# Designing a nanobody against TonB

The target is the energy transducer TonB from Cytophagales, possibly a single domain of it: MHKRMVSSGDFPPPDTDPSFAGGWEAYEAYIKKNIKYPEVARRNGTQGEVQIAFVVRKTGEITDVKVEKSVSAEIDAEATRLISEMPNWIPATVGAKPVSIRLLIPMKFSLP

The starting nanobody, numbered sequentially rather than by an antibody scheme: EVQLVESGGGLVQAGGSLRLSCVASGITLSGSPGAWYRQPPGNERDWVATIKLGFQMLADSVKGRFTVSRDNAKNTLYLQMNSLEPEDTATYYCWDKQRGIWGQGTLVTVSS

The predicted pose of the binder on its target:
């Protein structure tokens, strides 16, 4: 079994993924409802996709928010705000025990 | 008949960058979780990163220095490695979780 070969170091990949309560659809709904397109970015027509990292702690708390791929200062700040203001996530588990996991998520900013 | 073939390894100086490729044949990678593992010389295989639909998860040891991406048109999984350190020296493997298959690995050597 290939999984036997990968259980090395202290931790394999998590058994369950970290998740926003209600799943990916709820996450997307949170972003859509709460996103505030920066005025400067709107006027300048600035669009793009921010790559933003954060840690879901074993408590569900969101920490260590960092922009990994920038679009602009205004877009990056809004992406950071959205991630930082999320409610606690459901943490990942290994062997039914919660663990902290770092995520990297794309966040798209588009104008109509 | 399903195969994963890693490439892009080699000798690189500390602080340098490499991009590893994992080309899949016999399967389509889109929609399938993919992962990178590494095996340092004389040590066990360690999880590095997993890419899923909508996000990726990264081991603490790579601290935002690595990212995973997927090019569905080329049926290829990538591992971008930046700010390489001697402790990143390992044979790097890609793994398809859905089918439980491994590539043959590509060696990365980071010199000081």
């Amino acid at each position: 079994m290939h999984k036997r070969m990968v259980s090395s170091g202290d931790f394999p990949p998590p058994d369950t993924d970290p998740s926003f309560a209600g799943g990916w659809e709820a996450y997307e709904a949170y972003i859509k409802k709460n996103i505030k397109y920066p005025e400067v970015a709107r006027r300048n027509g600035t669009q793009g996709e921010v790559q933003i990292a954060f840690v879901v702690r074993k408590t569900g708390e969101i920490t260590d928010v960092k922009v990994e791929k920038s679009v602009s200062a205004e877009i990056d700040a809004e992406a950071t705000r959205l991630i930082s203001e999320m409610p606690n996530w459901i943490p990942a588990t290994v062997g039914a025990k919660p663990v902290s996991i770092r995520l990297l998520i794309p966040m798209k900013f588009s104008l109509p | 008949e399903v195969q994963l073939v890693e490439s892009g390894g080699g000798l690189v100086q500390a602080g340098g960058s490499l991009r590893l490729s994992c080309v899949a044949s016999g399967i389509t990678l889109s929609g399938s979780p993919g992962a990178w593992y590494r095996q340092p010389p004389g040590n066990e295989r360690d999880w590095v990163a997993t890419i899923k639909l909508g996000f990726q998860m990264l081991a603490d040891s790579v601290k935002g220095r690595f990212t995973v991406s997927r090019d569905n048109a080329k049926n290829t999984l990538y591992l971008q490695m930046n700010s390489l350190e001697p402790e990143d020296t390992a044979t790097y493997y890609c793994w398809d979780k859905q089918r439980g298959i491994w590539g043959q690995g590509t060696l990365v050597t980071v010199s000081s």

All structures and effects on binding described here are computed predictions, not measurements.

## 1. K97W

Following K97W, in the binder's CDR3, the complex with the target is predicted to be less stable. The mutation trades a flexible positive side chain for a large aromatic one. Neither the starting design nor this candidate docks convincingly, so there are no reliable contacts to explain the difference. The starting design remains the parent sequence.

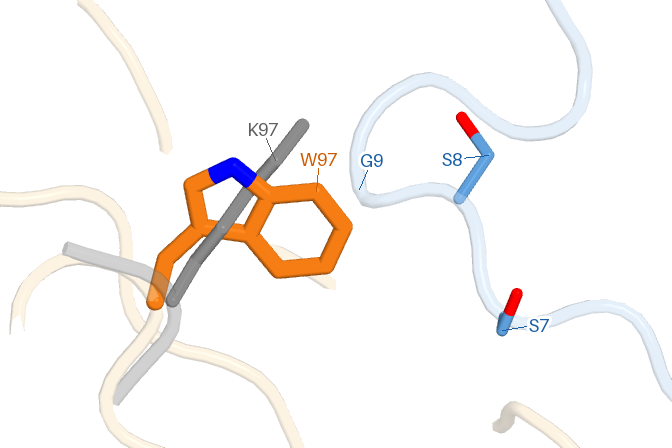
K97W near target S7, S8 and G9, with the old binder laid onto the new pose, the old side chain gray, the new one orange and target residues blue. Only one of the repeated predictions is pictured each time, with dashes for its possible hydrogen bonds; the discussion ignores those that don't recur across predictions.

## 2. L58Y

The predicted interaction with the target suffers in the L58Y variant. Tyrosine brings a ring and a hydroxyl to this CDR2 position, but the binder's placement stays uncertain. The result therefore says little about what position 58 needs in a docked complex, and the mutation is dropped.

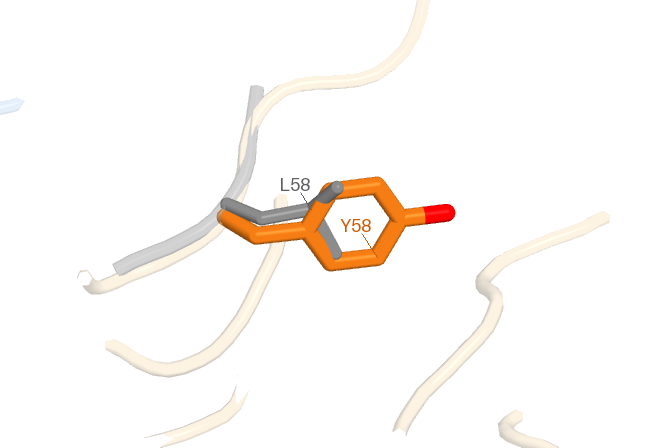
L58Y, with the old binder laid onto the new pose and no target residue close enough to be drawn.

## 3. Q56S

Q56S, also in CDR2, is a large predicted improvement on the parent sequence. The binder now settles into a definite position, with the backbone of S56 hydrogen-bonded to the backbone of target L104, which lies in a strand.

Glutamine has the same backbone atoms, so the side chain presumably acts indirectly. A small serine may let CDR2 lie alongside the target strand where the longer glutamine does not. This candidate becomes the parent sequence.

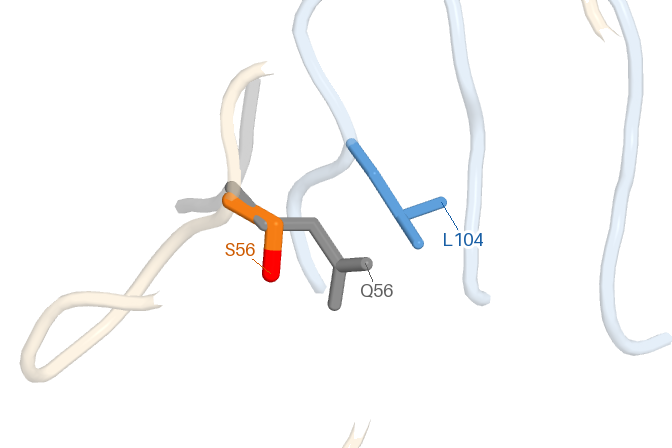
Q56S beside target L104.

## 4. F55H

Consider F55H, next door in CDR2. Relative to the parent sequence, the predicted affinity is sharply lowered. Binder F55 rests against target L103, a hydrophobic pairing, and with histidine the binder no longer has a dependable placement. Histidine keeps a flat ring but is smaller and more polar, which probably makes it a poor partner for leucine. F55 stays.

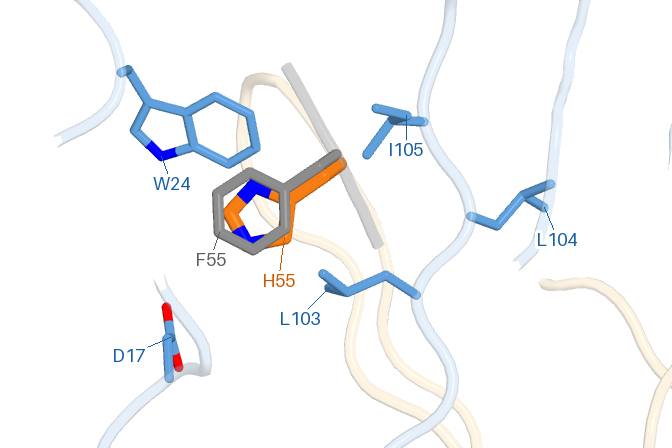
F55H among target D17, W24, L103, L104 and I105.

## 5. F55W/S56V

The double mutant F55W/S56V is predicted to be strongly affinity-reducing. The parent's F55 contact with target L103 and its S56 backbone bond to target L104 give way to an uncertain docking. Tryptophan is bulkier than phenylalanine, and valine branches right next to the backbone. Either could crowd the interface, but this candidate cannot tell us which, and neither is kept.

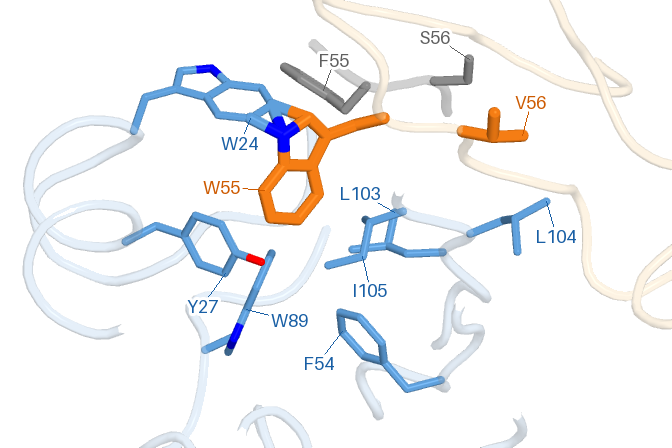
F55W/S56V, with target residues including W24, Y27, L103, L104 and I105.

## 6. L58F/K97D

With L58F/K97D, the binder is predicted to bind the target better. Binder L58 already makes a backbone hydrogen bond to target R102 and lies against that residue. F58 keeps both interactions and also reaches target L104. In the binder's framework, Y37 gains contact with target M5, and D46 with target F11.

Position 97 has no consistent contact as either lysine or aspartate. The broader ring at 58 is thus the more visible explanation, although the charge reversal could contribute and the two are not tested apart. The earlier tyrosine at 58 is no fair comparison, because that binder lacked S56 and never docked clearly. Both mutations enter the parent sequence.

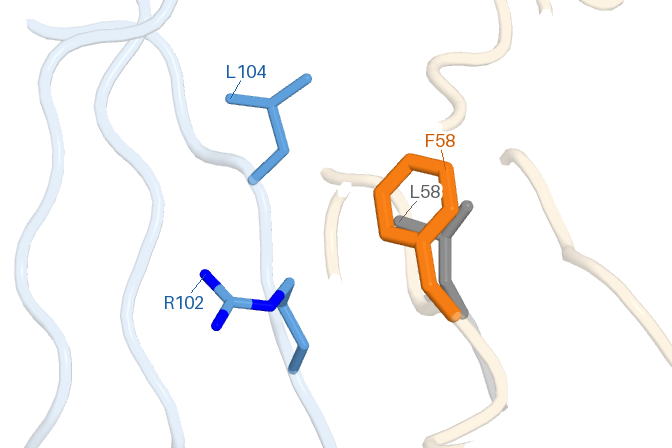
L58F beside target R102 and L104.

## 7. G100N

Following G100N, in CDR3, the modelled complex is about equally stable. The glycine's backbone hydrogen bond to target H2 is replaced by an asparagine contact with target R4. Either these interactions are of similar value, or contact with the target's N-terminal loop matters little here. The parent sequence keeps G100.

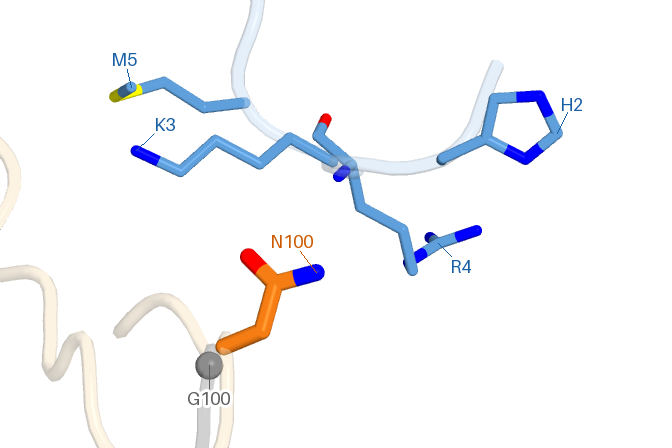
G100N near target H2, K3, R4 and M5.

## 8. F55N/F58H

The predicted interaction with the target suffers badly in the F55N/F58H variant. In the parent sequence, binder F55 touches target D17, W24 and L103, whereas N55 touches W24 and I105. Binder H58 preserves the backbone bond to target R102 and the contact with L104, but no longer nestles against R102. Binder D60 picks up target S100, and binder Y37 loses target M5.

Both mutations replace a hydrophobic ring with something smaller and more polar, so poorer burial of the target's nonpolar surface is a likely cause. The loss cannot be divided between them, though it agrees with the F55H result. Both phenylalanines stay.

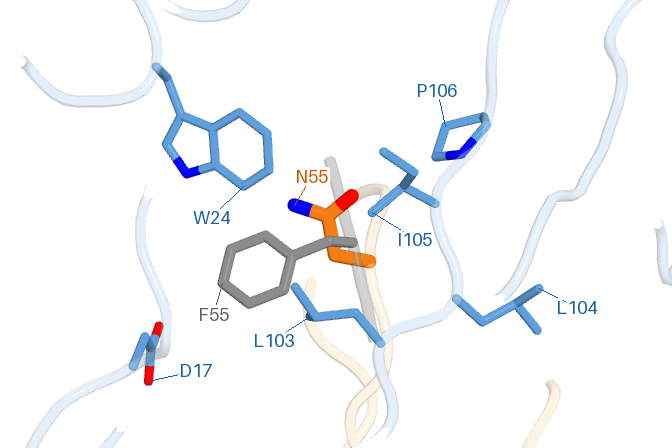
F55N among target D17, W24 and L103 to P106.

## 9. S56G

S56G is a predicted regression from the parent sequence. The backbone bond to target L104 survives. Elsewhere, binder T67 gains contact with target E68, and binder Y37 loses target M5.

These contacts do not clearly account for the decline. One possibility is that glycine leaves the backbone freer, making it more costly to hold against the target strand. Serine, which is retained, may be small enough to fit without being so flexible.

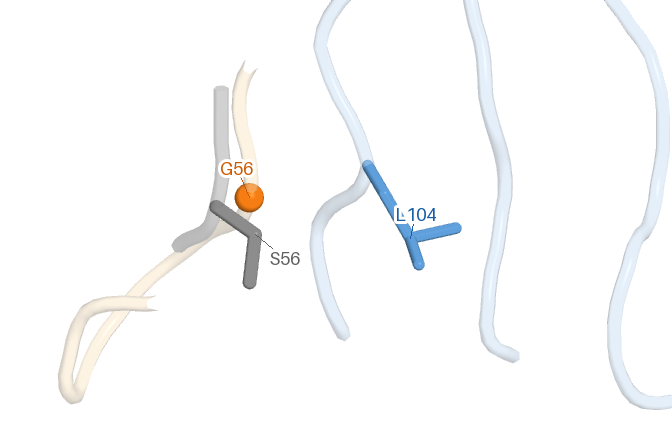
S56G beside target L104.

## 10. K52S

Consider K52S, in CDR2. The computed affinity falls far below that of the parent sequence. Binder K52 forms a salt bridge with target D17. Serine still hydrogen-bonds to D17, but it lacks lysine's charge and reach.

The effects spread. Binder D46 loses its hydrogen bond to the backbone of target D10 and its contact with F11, and binder W47 loses its backbone bond to target F11. There are gains too: binder F55 meets target P18, binder D60 meets target F11, and the S56 side chain bonds to the backbone of target L104. These evidently do not compensate, which suggests that the charge pair helps seat the wider interface. K52 stays.

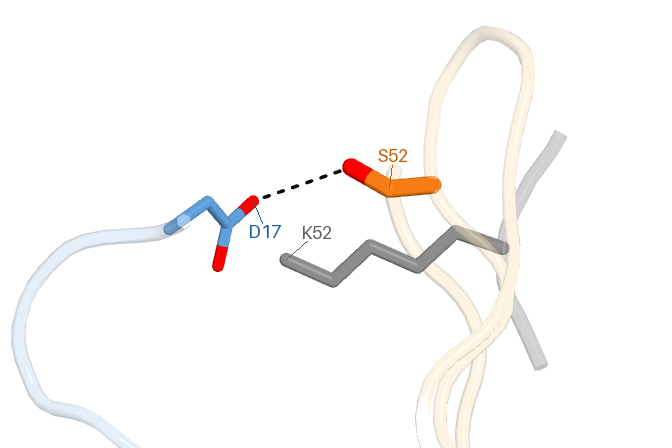
K52S beside target D17.

## 11. K52N/I101V

K52N/I101V is predicted to reduce affinity greatly. Asparagine has no lasting contact to replace the salt bridge with target D17. In CDR3, shortening binder I101 to valine removes its contact with target H2. Binder D46 also moves from target F11 to G9.

Since K52S alone is so costly, the missing lysine could well explain this result, but a contribution from valine cannot be excluded. Neither mutation is carried forward.

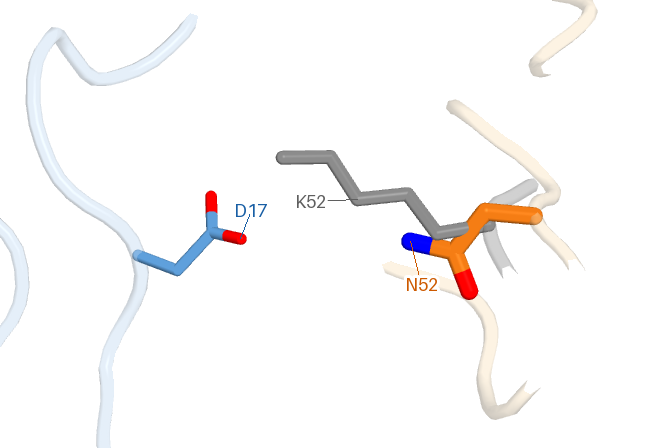
K52N beside target D17.

## 12. K52L/I101E

The K52L/I101E variant is predicted to bind the target much worse. Its docking is too uncertain to show any replacement for the K52 salt bridge to target D17, or for the contact of binder I101 with target H2. Leucine can neither pair with nor hydrogen-bond to a carboxylate, while glutamate puts a charge where a hydrophobic side chain was. The effects are confounded, but again a candidate without K52 fares poorly, and the parent sequence stands.

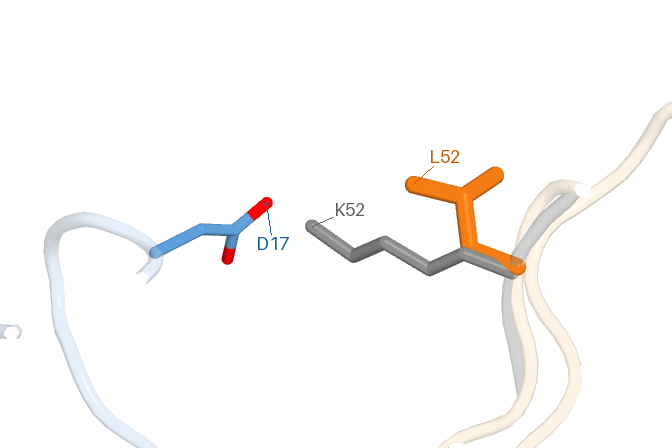
K52L near target D17, with the variant laid onto the earlier design's pose.

## 13. F55Y/S56P

Following F55Y/S56P, the complex is predicted to be far less stable. In the parent sequence, F55 lies against target D17, W24 and L103, and S56 pairs with the backbone of target L104. The variant has no well-defined placement.

Proline lacks a backbone NH and restricts the chain's shape, both awkward for strand pairing. Tyrosine adds a hydroxyl that may be hard to bury in this largely hydrophobic patch. Either could be responsible, and both are discarded.

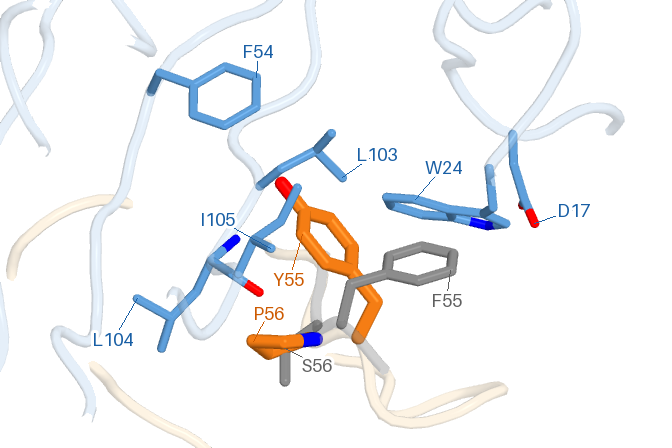
F55Y/S56P near target D17, W24 and L103 to I105, with the variant laid onto the earlier design's pose.

## 14. G100L

The predicted interaction with the target is essentially unaffected by G100L. The backbone bond from binder position 100 to target H2 disappears, leucine finds no regular partner, and binder Y37 loses target M5. Together with G100N, this suggests that position 100 is tolerant and that these contacts near the target's N-terminus are dispensable. The parent sequence is unchanged.

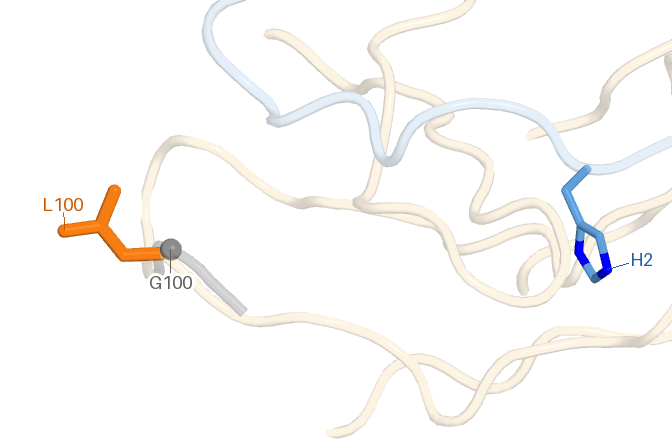
G100L near target H2.

## 15. G54R/G100K

G54R/G100K is a predicted improvement on the parent sequence. Binder G54, in CDR2, only grazes target I105 and P106. Arginine reaches a target helix, where it lies against W24 and forms a salt bridge with E28. Its long side chain and flat, positive tip suit an aromatic ring with an acid nearby.

Binder K100 merely brushes target H2 and K3 in place of the glycine's backbone bond. Binder T67 gains target E68, while Y37 loses target M5 and D46 loses its bond to the backbone of target D10. Given the tolerance of position 100, R54 is the likelier source of the gain, though it is not tested alone. Both mutations join the parent sequence.

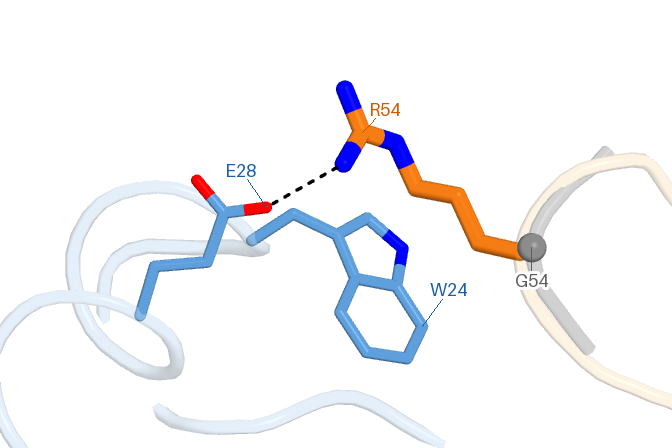
G54R beside target W24 and E28.

## 16. G34L/L53P

Consider G34L/L53P, in CDR1 and CDR2 respectively. The predicted affinity is neither appreciably raised nor lowered. Neither position engages the target consistently before or after, and binder T67 loses target E68 at no evident cost. Even substantial changes in size and backbone freedom seem tolerable at these positions. The mutations are not adopted.

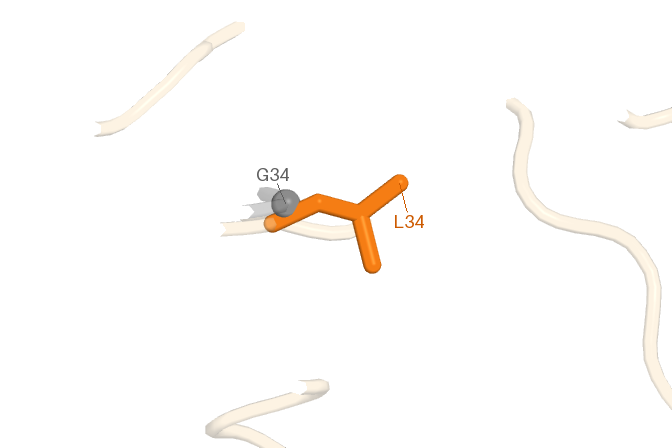
G34L, with no target residue close enough to be drawn.

## 17. F58R

F58R is predicted to be severely affinity-reducing. Binder R58 forms a salt bridge with target E68, but gives up the backbone bond to target R102 and the ring's contacts with R102 and L104. The binder shifts on the target. Its M57 loses target D17 and P18, and its T67 loses target E68, although its K52 gains close contact with target D17.

The new charge pair apparently cannot pay for the disrupted strand pairing, and repulsion from target R102 may add to the cost. F58 stays.

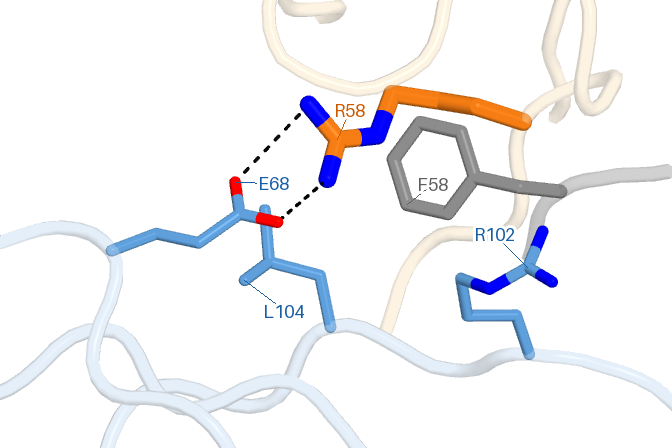
F58R among target E68, R102 and L104.

## 18. T28N/R54H

The T28N/R54H variant is predicted to bind the target about as well as the parent sequence. Binder position 28, in CDR1, has no persistent contact either way. Binder H54 gives up the salt bridge with target E28, but still lies against W24 and now hydrogen-bonds to it. Binder K52 gains close contact with target D17, while binder F55 loses D17 and binder T67 loses target E68.

The E28 salt bridge therefore appears replaceable, and contact with W24 may be the useful feature that arginine and histidine share. The parent sequence is retained.

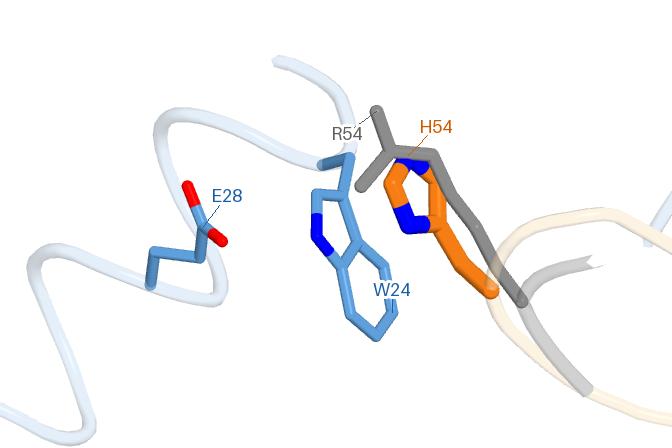
R54H beside target W24 and E28.

## The final design and what the target wants

The best design is candidate 15, which carries G54R/Q56S/L58F/K97D/G100K. It is predicted to bind far better than the starting nanobody, with a confidently modelled interface.

Its sequence: EVQLVESGGGLVQAGGSLRLSCVASGITLSGSPGAWYRQPPGNERDWVATIKLRFSMFADSVKGRFTVSRDNAKNTLYLQMNSLEPEDTATYYCWDDQRKIWGQGTLVTVSS

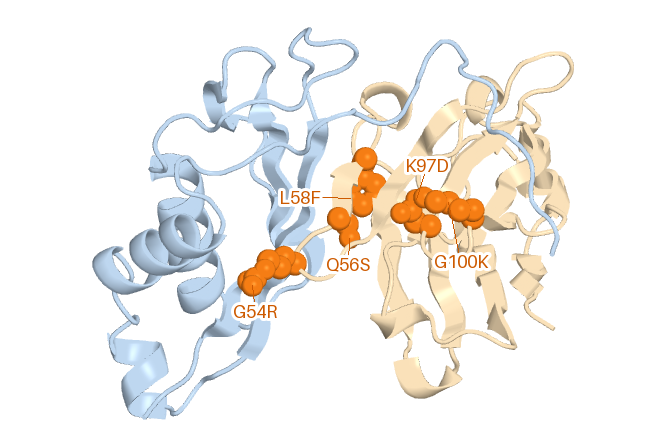
The whole final complex, with the target pale blue, the binder pale orange and the side chains that differ from the start as orange spheres.

The predictions favor a binder whose CDR2 lies along the target strand, with backbone bonds from binder 56 to target L104 and from binder 58 to target R102. Serine does best among the residues tried at 56. Phenylalanine is favored at 55, against target D17, W24, L103 and I105, and at 58, against target R102 and L104. Lysine is favored at 52, paired with target D17. Position 54 appears to benefit from a side chain that reaches target W24, whether arginine or histidine.

Other binder residues support this core but were never varied. M57 touches target P14, D17, P18, I101 and L103. In the framework, W47 bonds to the backbone of target F11 and covers target P12, P13, P14 and I101, while Y37 meets target P13. Binder positions 28, 34, 53 and 100 appear tolerant.

The predictions disfavor removing the charge at 52, putting more polar residues at 55, and placing glutamine or glycine at 56 or arginine at 58. Tryptophan or tyrosine at 55, valine or proline at 56 and histidine at 58 are also suspect, though each was tried only alongside another mutation. Above all, they favor preserving the strand pairing and the hydrophobic contacts around it over gaining a new salt bridge at their expense.